Designing a minibinder against a bacterial MOSC domain-containing protein

The target is a bacterial MOSC domain-containing protein, or one domain of it: MGSVAGIARRDAKRAPMQLLDSATITTAGGVADDFRGRPGKRQVTLLSADAWRRVCADLGRELAWTTRRSNLLIEGLPLPKCTGDIIRIGEVRLRITMEVDPCSRMEEQCAGLQAALSPDWRGGVACTVLAGGHIRLGDSVVLDVSG

The starting binder has 66 residues: QRLSRKEFQKAQKKAEKAFKKIVKMKISKKEKRKKIYAAGKKYFGGDPKAIVRQLLYANGYFYLLN

Here is the predicted structure of the unmutated complex.
Amino acid sequence: MGSVAGIARRDAKRAPMQLLDSATITTAGGVADDFRGRPGKRQVTLLSADAWRRVCADLGRELAWTTRRSNLLIEGLPLPKCTGDIIRIGEVRLRITMEVDPCSRMEEQCAGLQAALSPDWRGGVACTVLAGGHIRLGDSVVLDVSG
Amino acid sequence: QRLSRKEFQKAQKKAEKAFKKIVKMKISKKEKRKKIYAAGKKYFGGDPKAIVRQLLYANGYFYLLN
């Protein structure tokens, strides 16, 4: 069992990530008002806080988690390295659709960051919203393995 | 949840300014955590634990969580 350690969105393509203490998640819009929240494989993106700590330790650098521009930071739950599993946060159901590969923009943020993010799906996962709801920082996060 | 989105953003900026000063102090990690929690309570009210954790991750101060 993990917890929601961060919630972020951006209003536009070039806008900075905005931190939230709570958010509405919808099937039509992902994290409400998020720039890229429309339905699809990358509707809501998740980053493991534990993986981010390891990336930063490998680099010897203190980097904000929002450098990845992910929507949700999940602490205390290893994210699956496969597709199809469902992440559950209260009423919210997110199906993992793909790994979020680090791109060259990461290297622009910090030398070596792209390579540090590449192993073990450290860059996080993308999800589609199967069921919406309201989430808050600290909410429990549960993995439902596909069966 | 009592803060509007705009109020939360204002509180966040104030808290982050305070955190930046606290992390540079020549005091123990335990004392830094204590001062950071107090600043979080000042600006967000209630039990600020979850919000403070988010801000520590968002500013690269998450080593203070250990």
């Amino acid at each position: 069992m993990g917890s929601v350690a961060g919630i972020a969105r951006r209003d536009a393509k070039r806008a900075p990530m905005q931190l939230l203490d709570s958010a509405t998640i919808t099937t039509a819009g992902g994290v409400a008002d998020d720039f890229r929240g429309r339905p699809g494989k990358r509707q809501v993106t998740l980053l493991s806080a534990d993986a981010w700590r390891r990336v930063c330790a490998d680099l010897g650098r203190e980097l904000a988690w929002t450098t990845r521009r992910s929507n949700l930071l999940i602490e205390g739950l290893p994210l699956p390295k496969c597709t199809g599993d469902i992440i559950r946060i209260g009423e919210v159901r997110l199906r993992i659709t793909m790994e979020v590969d680090p791109c060259s923009r990461m290297e622009e943020q910090c030398a070596g960051l792209q390579a540090a993010l590449s192993p073990d799906w450290r860059g996080g996962v993308a999800c589609t919203v199967l069921a919406g709801g309201h989430i808050r920082l600290g909410d429990s996060v549960v993995l439902d393995v596909s069966g | 949840q009592r803060l509007s989105r705009k109020e939360f953003q204002k509180a966040q900026k104030k808290a982050e300014k305070a955190f930046k000063k606290i992390v540079k102090m020549k005091i123990s990690k335990k004392e830094k955590r204590k001062k950071i929690y107090a600043a979080g309570k000042k600006y967000f009210g209630g039990d600020p634990k979850a919000i403070v954790r988010q801000l520590l991750y968002a500013n690269g101060y998450f080593y203070l969580l250990n």

The target site includes a hydrophobic patch at Leu19, Leu20 and Leu137, and a largely helical region where Trp52, Cys56 and Trp65 lie among the charged Arg53, Glu62 and Glu75. The binder's first and third helices cover the patch, while its third and fourth meet the helical region. All structures and binding effects described here are computed, and experiments might show something different.

The first candidate carries Y57F and F62L, and predicted affinity is essentially unchanged. In the binder's third helix, Phe57 keeps the tyrosine's packing but lacks the hydroxyl that bonds to target Arg53 and Glu75. In the fourth, Leu62 leaves target Trp52 and Arg53, keeps Cys56 and gains Glu62. The pair is tolerated, but the starting design remains the running best.

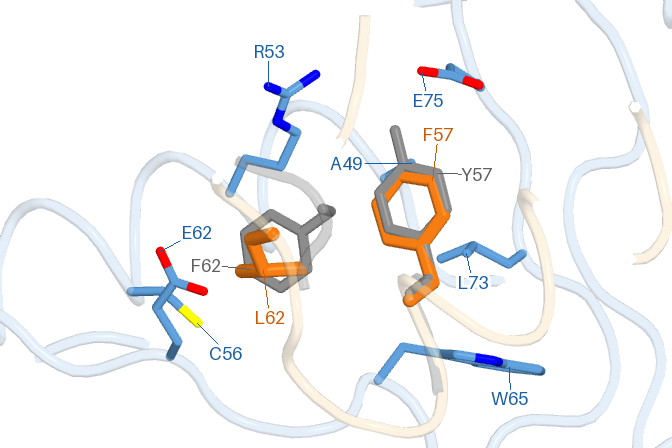
Y57F and F62L are shown with old side chains gray, new ones orange, and target residues including Arg53, Cys56 and Glu75 blue. Each close-up shows one of several predicted models, with close polar atoms joined by dashes; the text counts only contacts that most of the models share.

With R5Q and R53Y, the modelled interaction gets weaker. Gln5, in the binder's first helix, removes a positive charge near target Arg9 but only grazes the surface. Binder Tyr53 replaces a salt bridge to target Glu75 with a hydrogen bond. Either loss could outweigh the relief from like charges.

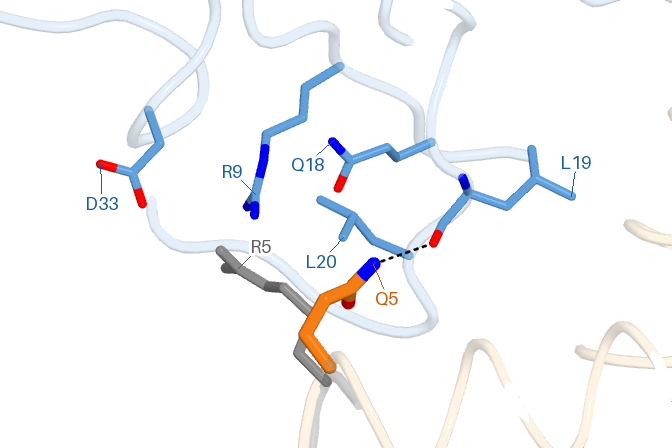
R5Q is shown near target Arg9, Gln18 and Leu20.

The predicted effect of R53N with Q54S is negative. Binder Asn53 makes no lasting contact, so the salt bridge disappears. Binder Gln54 originally hydrogen-bonds to the backbone of target Ile7 and Leu20; the shorter serine bonds to the backbone of target Ala5 instead and gives up packing against Gly6 and Leu19.

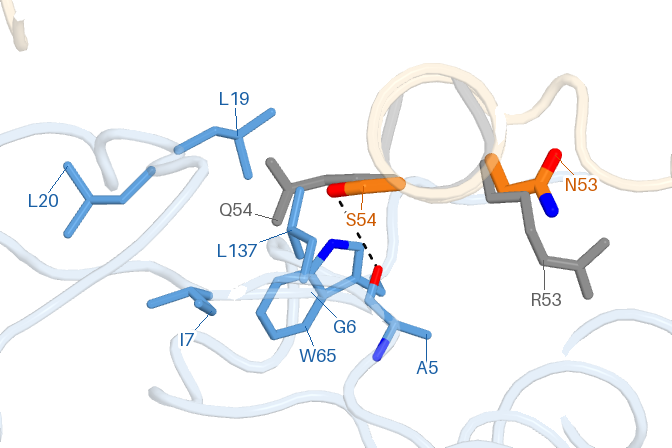
Q54S and R53N are shown with target Ala5, Ile7, Leu20 and Leu137.

Combining Q9E and A58T increases predicted affinity. Binder residue 9 only brushes target Gln18 in either form. Thr58, in the third helix, keeps alanine's contact with target Leu19 and adds a hydrogen bond to target Trp65. Having both a methyl and a hydroxyl plausibly suits this spot, although neither mutation is tested alone. Both are carried forward in the new running best.

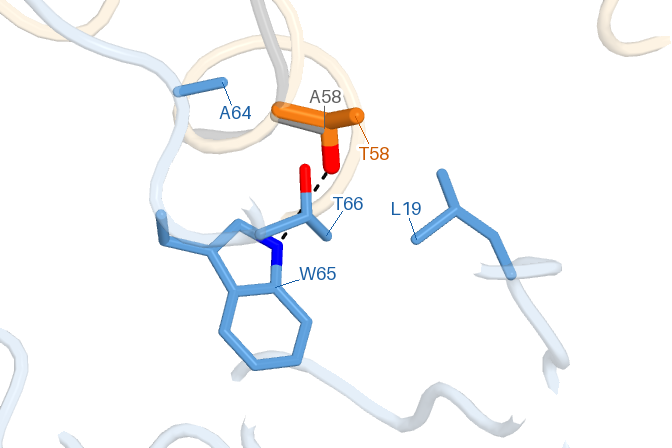
A58T is shown beside target Leu19 and Trp65.

F8Y with I51L makes little difference to the modelled interaction. Binder Tyr8 still rests against target Leu20 and Asp21, though no longer Leu19, and binder Leu51 reproduces the isoleucine's contacts. Neither is kept.

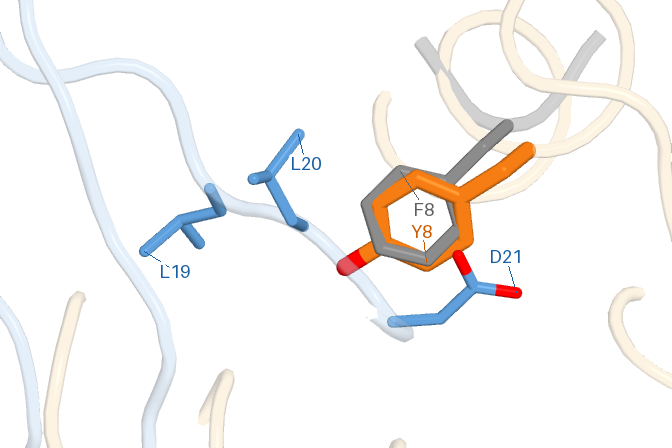
F8Y is shown with target Leu19, Leu20 and Asp21.

R2Y and R53E together are expected to hurt severely. No reliable binding arrangement emerges, so new contacts cannot be read. Binder Arg2 has no stable contact to lose, whereas R53E puts a negative charge where the binder previously pairs with target Glu75. Repulsion is a reasonable inference.

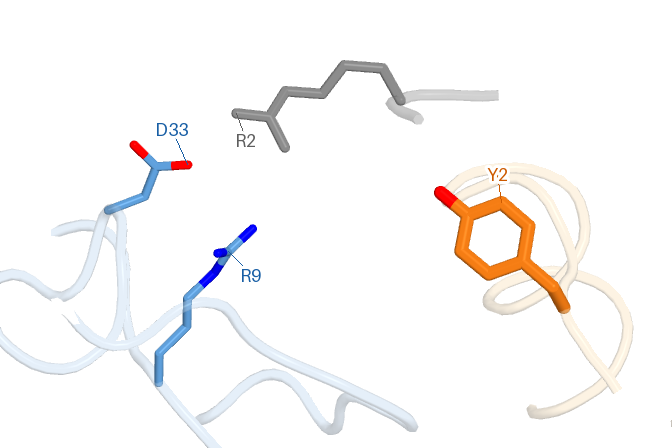
R2Y is shown near target Arg9 and Asp33, with the variant overlaid on the earlier design's pose.

For G60K with Y63F, predicted affinity decreases. Lys60, in a binder loop, adds packing along target Glu62, Leu63 and Ala64. However, the backbone hydrogen bonds from binder residues 62 and 63 to target Glu62 vanish, as does the bond from binder Asn66 to target Arg53. Replacing a flexible glycine may shift the fourth helix.

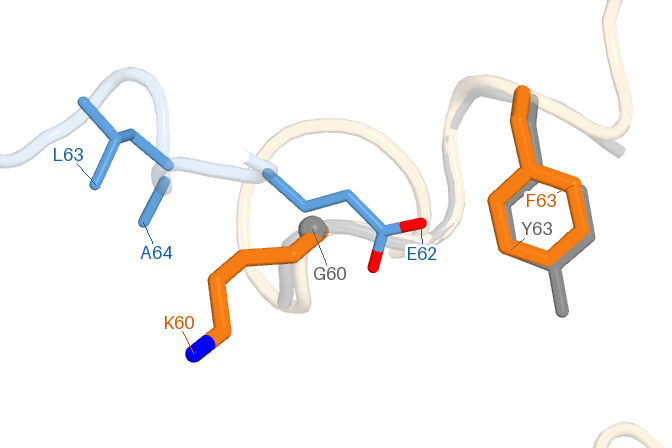
G60K and Y63F are shown with target Glu62, Leu63 and Ala64.

The predicted effect of R5K and Y37F is neutral. Binder Lys5 retains arginine's hydrogen bond to target Gln18 but not its salt bridge to Asp11, and binder residue 37 stays out of the interface. The backbone bonds to target Glu62 disappear here too, suggesting that they are dispensable. The running best stands.

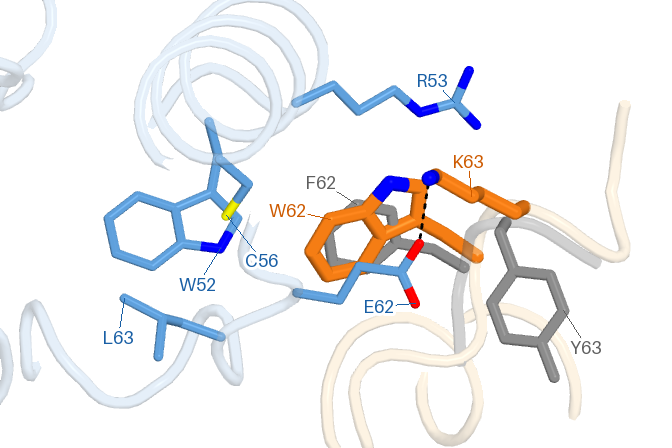
R5K is shown among target Arg9, Asp11 and Gln18.

The modelled interaction weakens with F19Y and T58A. Binder residue 19 has no persistent target contact either way. Binder Ala58 still touches target Leu19 but loses the bond to Trp65, which supports a role for the threonine hydroxyl.

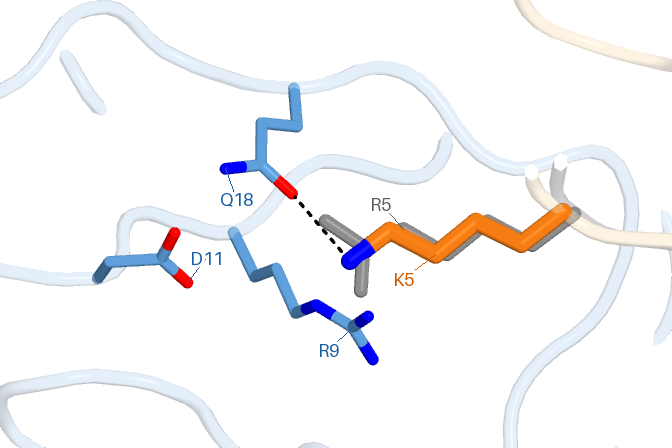
R5K is shown among target Arg9, Asp11 and Gln18.

A candidate with F62W and Y63K leaves predicted affinity about level.

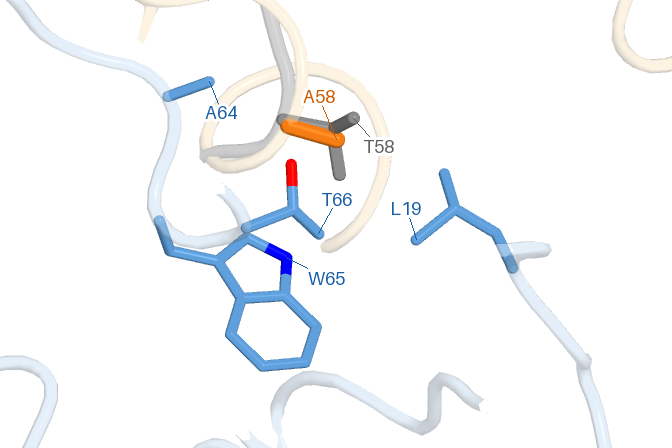
T58A is shown beside target Leu19 and Trp65.

Pairing F8Y with F62W has a negative predicted effect. Binder Tyr8 loses target Leu20, while binder Trp62 loses target Trp52 and the backbone bond to Glu62. Each mutation is tolerated with another partner, so small packing losses may add up.

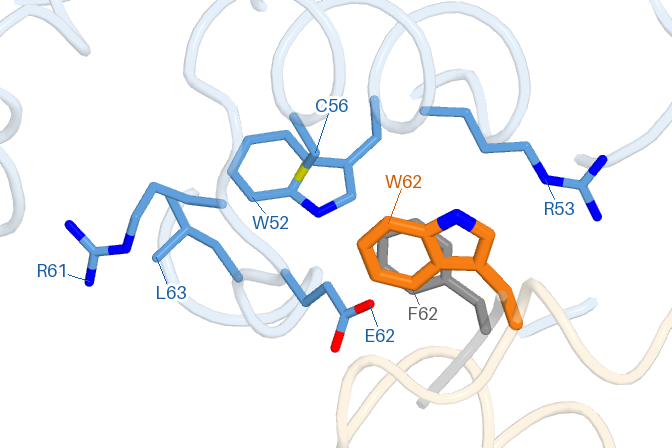
F62W is shown with target Trp52, Arg53, Cys56 and Glu62.

Predicted affinity decreases sharply with T58A and F62W. Binder Ala58 forfeits the bond to target Trp65, and binder Trp62 again misses target Trp52, despite bonding to the backbone of Leu63. Disturbing two neighbouring anchors may explain the size of the drop.

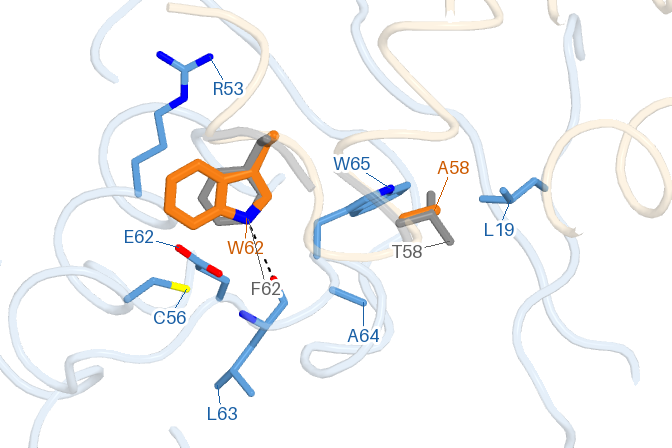
F62W and T58A are shown with target Leu19, Cys56, Leu63 and Trp65.

E9N with Q54Y makes the modelled interaction much weaker. Binder residue 9 gives up only a marginal contact. Binder Tyr54 still packs in the hydrophobic patch but loses the hydrogen bonds to the backbone of target Ile7 and Leu20. A ring seems a poor substitute for an amide that can both donate and accept.

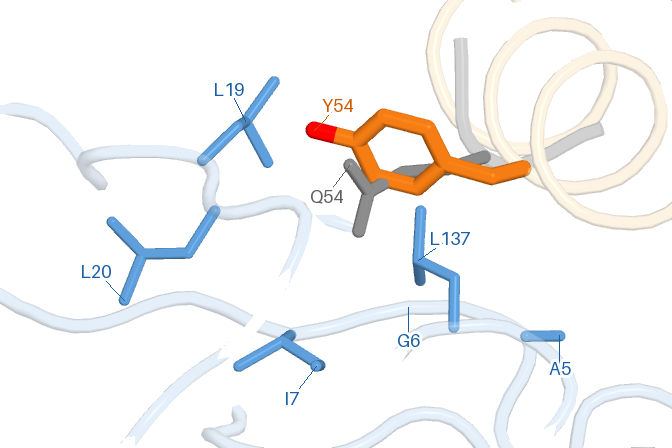
Q54Y is shown with target Gly6, Ile7, Leu19 and Leu20.

A50M and Y61I together are expected to help. Met50, in the binder's third helix, keeps target Leu137 and reaches Gly138, while binder residue 61 only skims target Glu62 before and after. The longer nonpolar side chain at 50 is a plausible, though unisolated, source of the gain. This candidate becomes the running best.

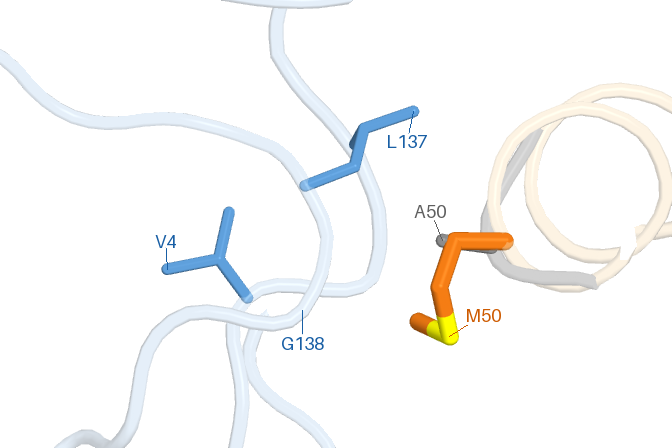
A50M is shown near target Val4, Leu137 and Gly138.

The predicted effect of F62R with N66E is strongly negative. Binder Arg62 abandons packing against target Trp52, Cys56 and Glu62 and brings a probably repulsive charge near target Arg53. Binder Glu66 also loses the asparagine's hydrogen bond to that arginine.

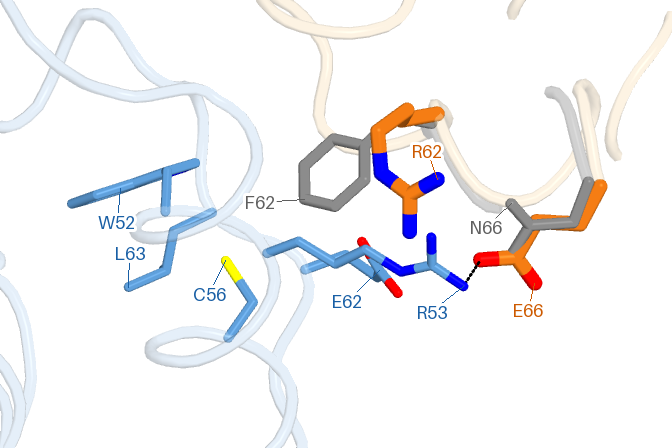
F62R and N66E are shown with target Trp52, Arg53 and Cys56.

With Q1A and Q54G, predicted affinity decreases greatly. Binder Ala1 loses a hydrogen bond to target Ser22. Binder Gly54, having no side chain, surrenders both the glutamine's packing and its bonds to the target backbone, probably the greater cost.

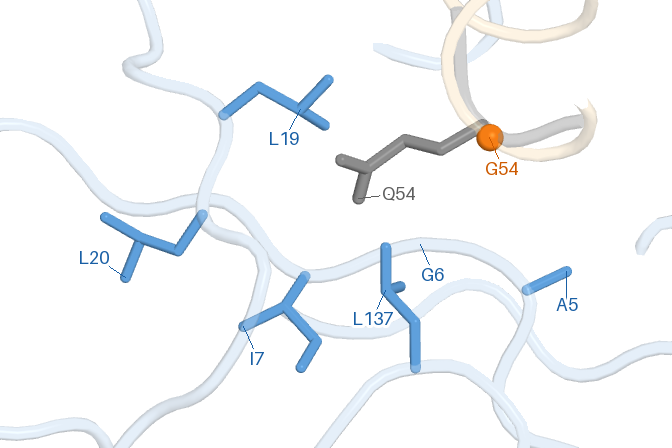
Q54G is shown with target Ile7, Leu19, Leu20 and Leu137.

T58Y and F62Y are expected to hurt considerably. Binder Tyr58 reaches target Thr66 but loses the bond to Trp65. Binder Tyr62 gains hydrogen bonds to target Trp52 and the Leu63 backbone, yet no longer packs against Trp52. The new bonds apparently do not make up for the altered fit.

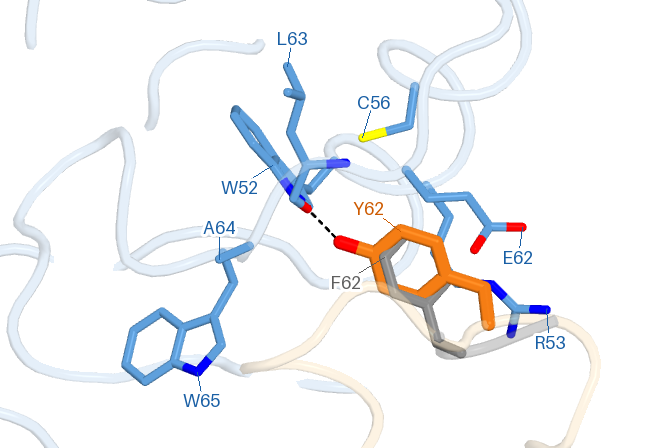
F62Y is shown with target Trp52, Cys56 and Leu63.

The modelled interaction gets far weaker with F8N and F62R. The binder cannot be placed with confidence, so no new contacts explain the result. Exchanging both phenylalanines for polar residues presumably removes hydrophobic support from both parts of the site.

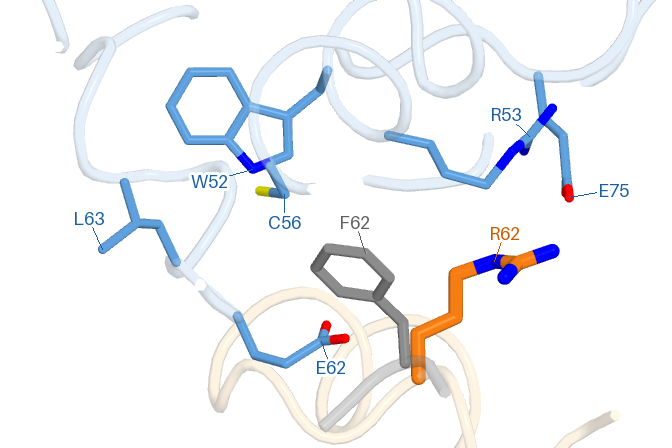
F62R is shown with target Trp52, Arg53, Cys56 and Glu62.

The best design overall carries Q9E, A50M, A58T and Y61I, and is predicted to bind more strongly than the start: QRLSRKEFEKAQKKAEKAFKKIVKMKISKKEKRKKIYAAGKKYFGGDPKMIVRQLLYTNGIFYLLN

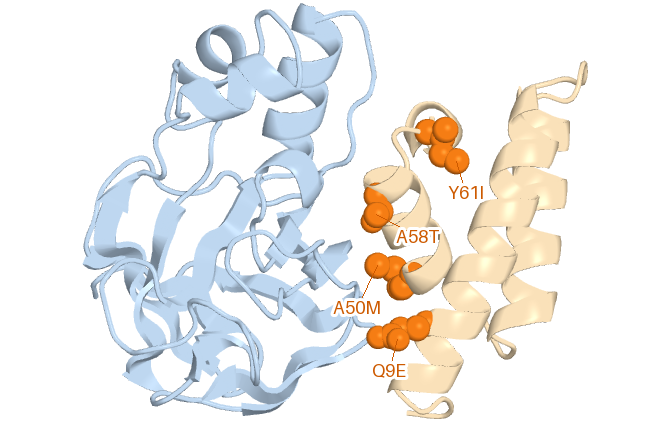
The final complex is shown with the target pale blue, the binder pale orange and the side chains that differ from the start as orange spheres.

Because the mutations come in pairs, preferences at single positions are inferences. The predictions favor an interface centred on the binder's third helix, with Gln54 bonding to the backbone of target Ile7 and Leu20, Arg53 pairing with target Glu75, and an aromatic ring at 57. They also favor a small hydroxyl-bearing residue at binder position 58, facing target Trp65, and a longer nonpolar one at 50, facing target Leu137. On the flanks, phenylalanine suits binder positions 8 and 62, with other hydrophobic or aromatic residues tolerated in some combinations. The predictions disfavor replacing binder Gln54, removing or reversing the charge at 53, alanine or tyrosine at 58, and arginine at 62.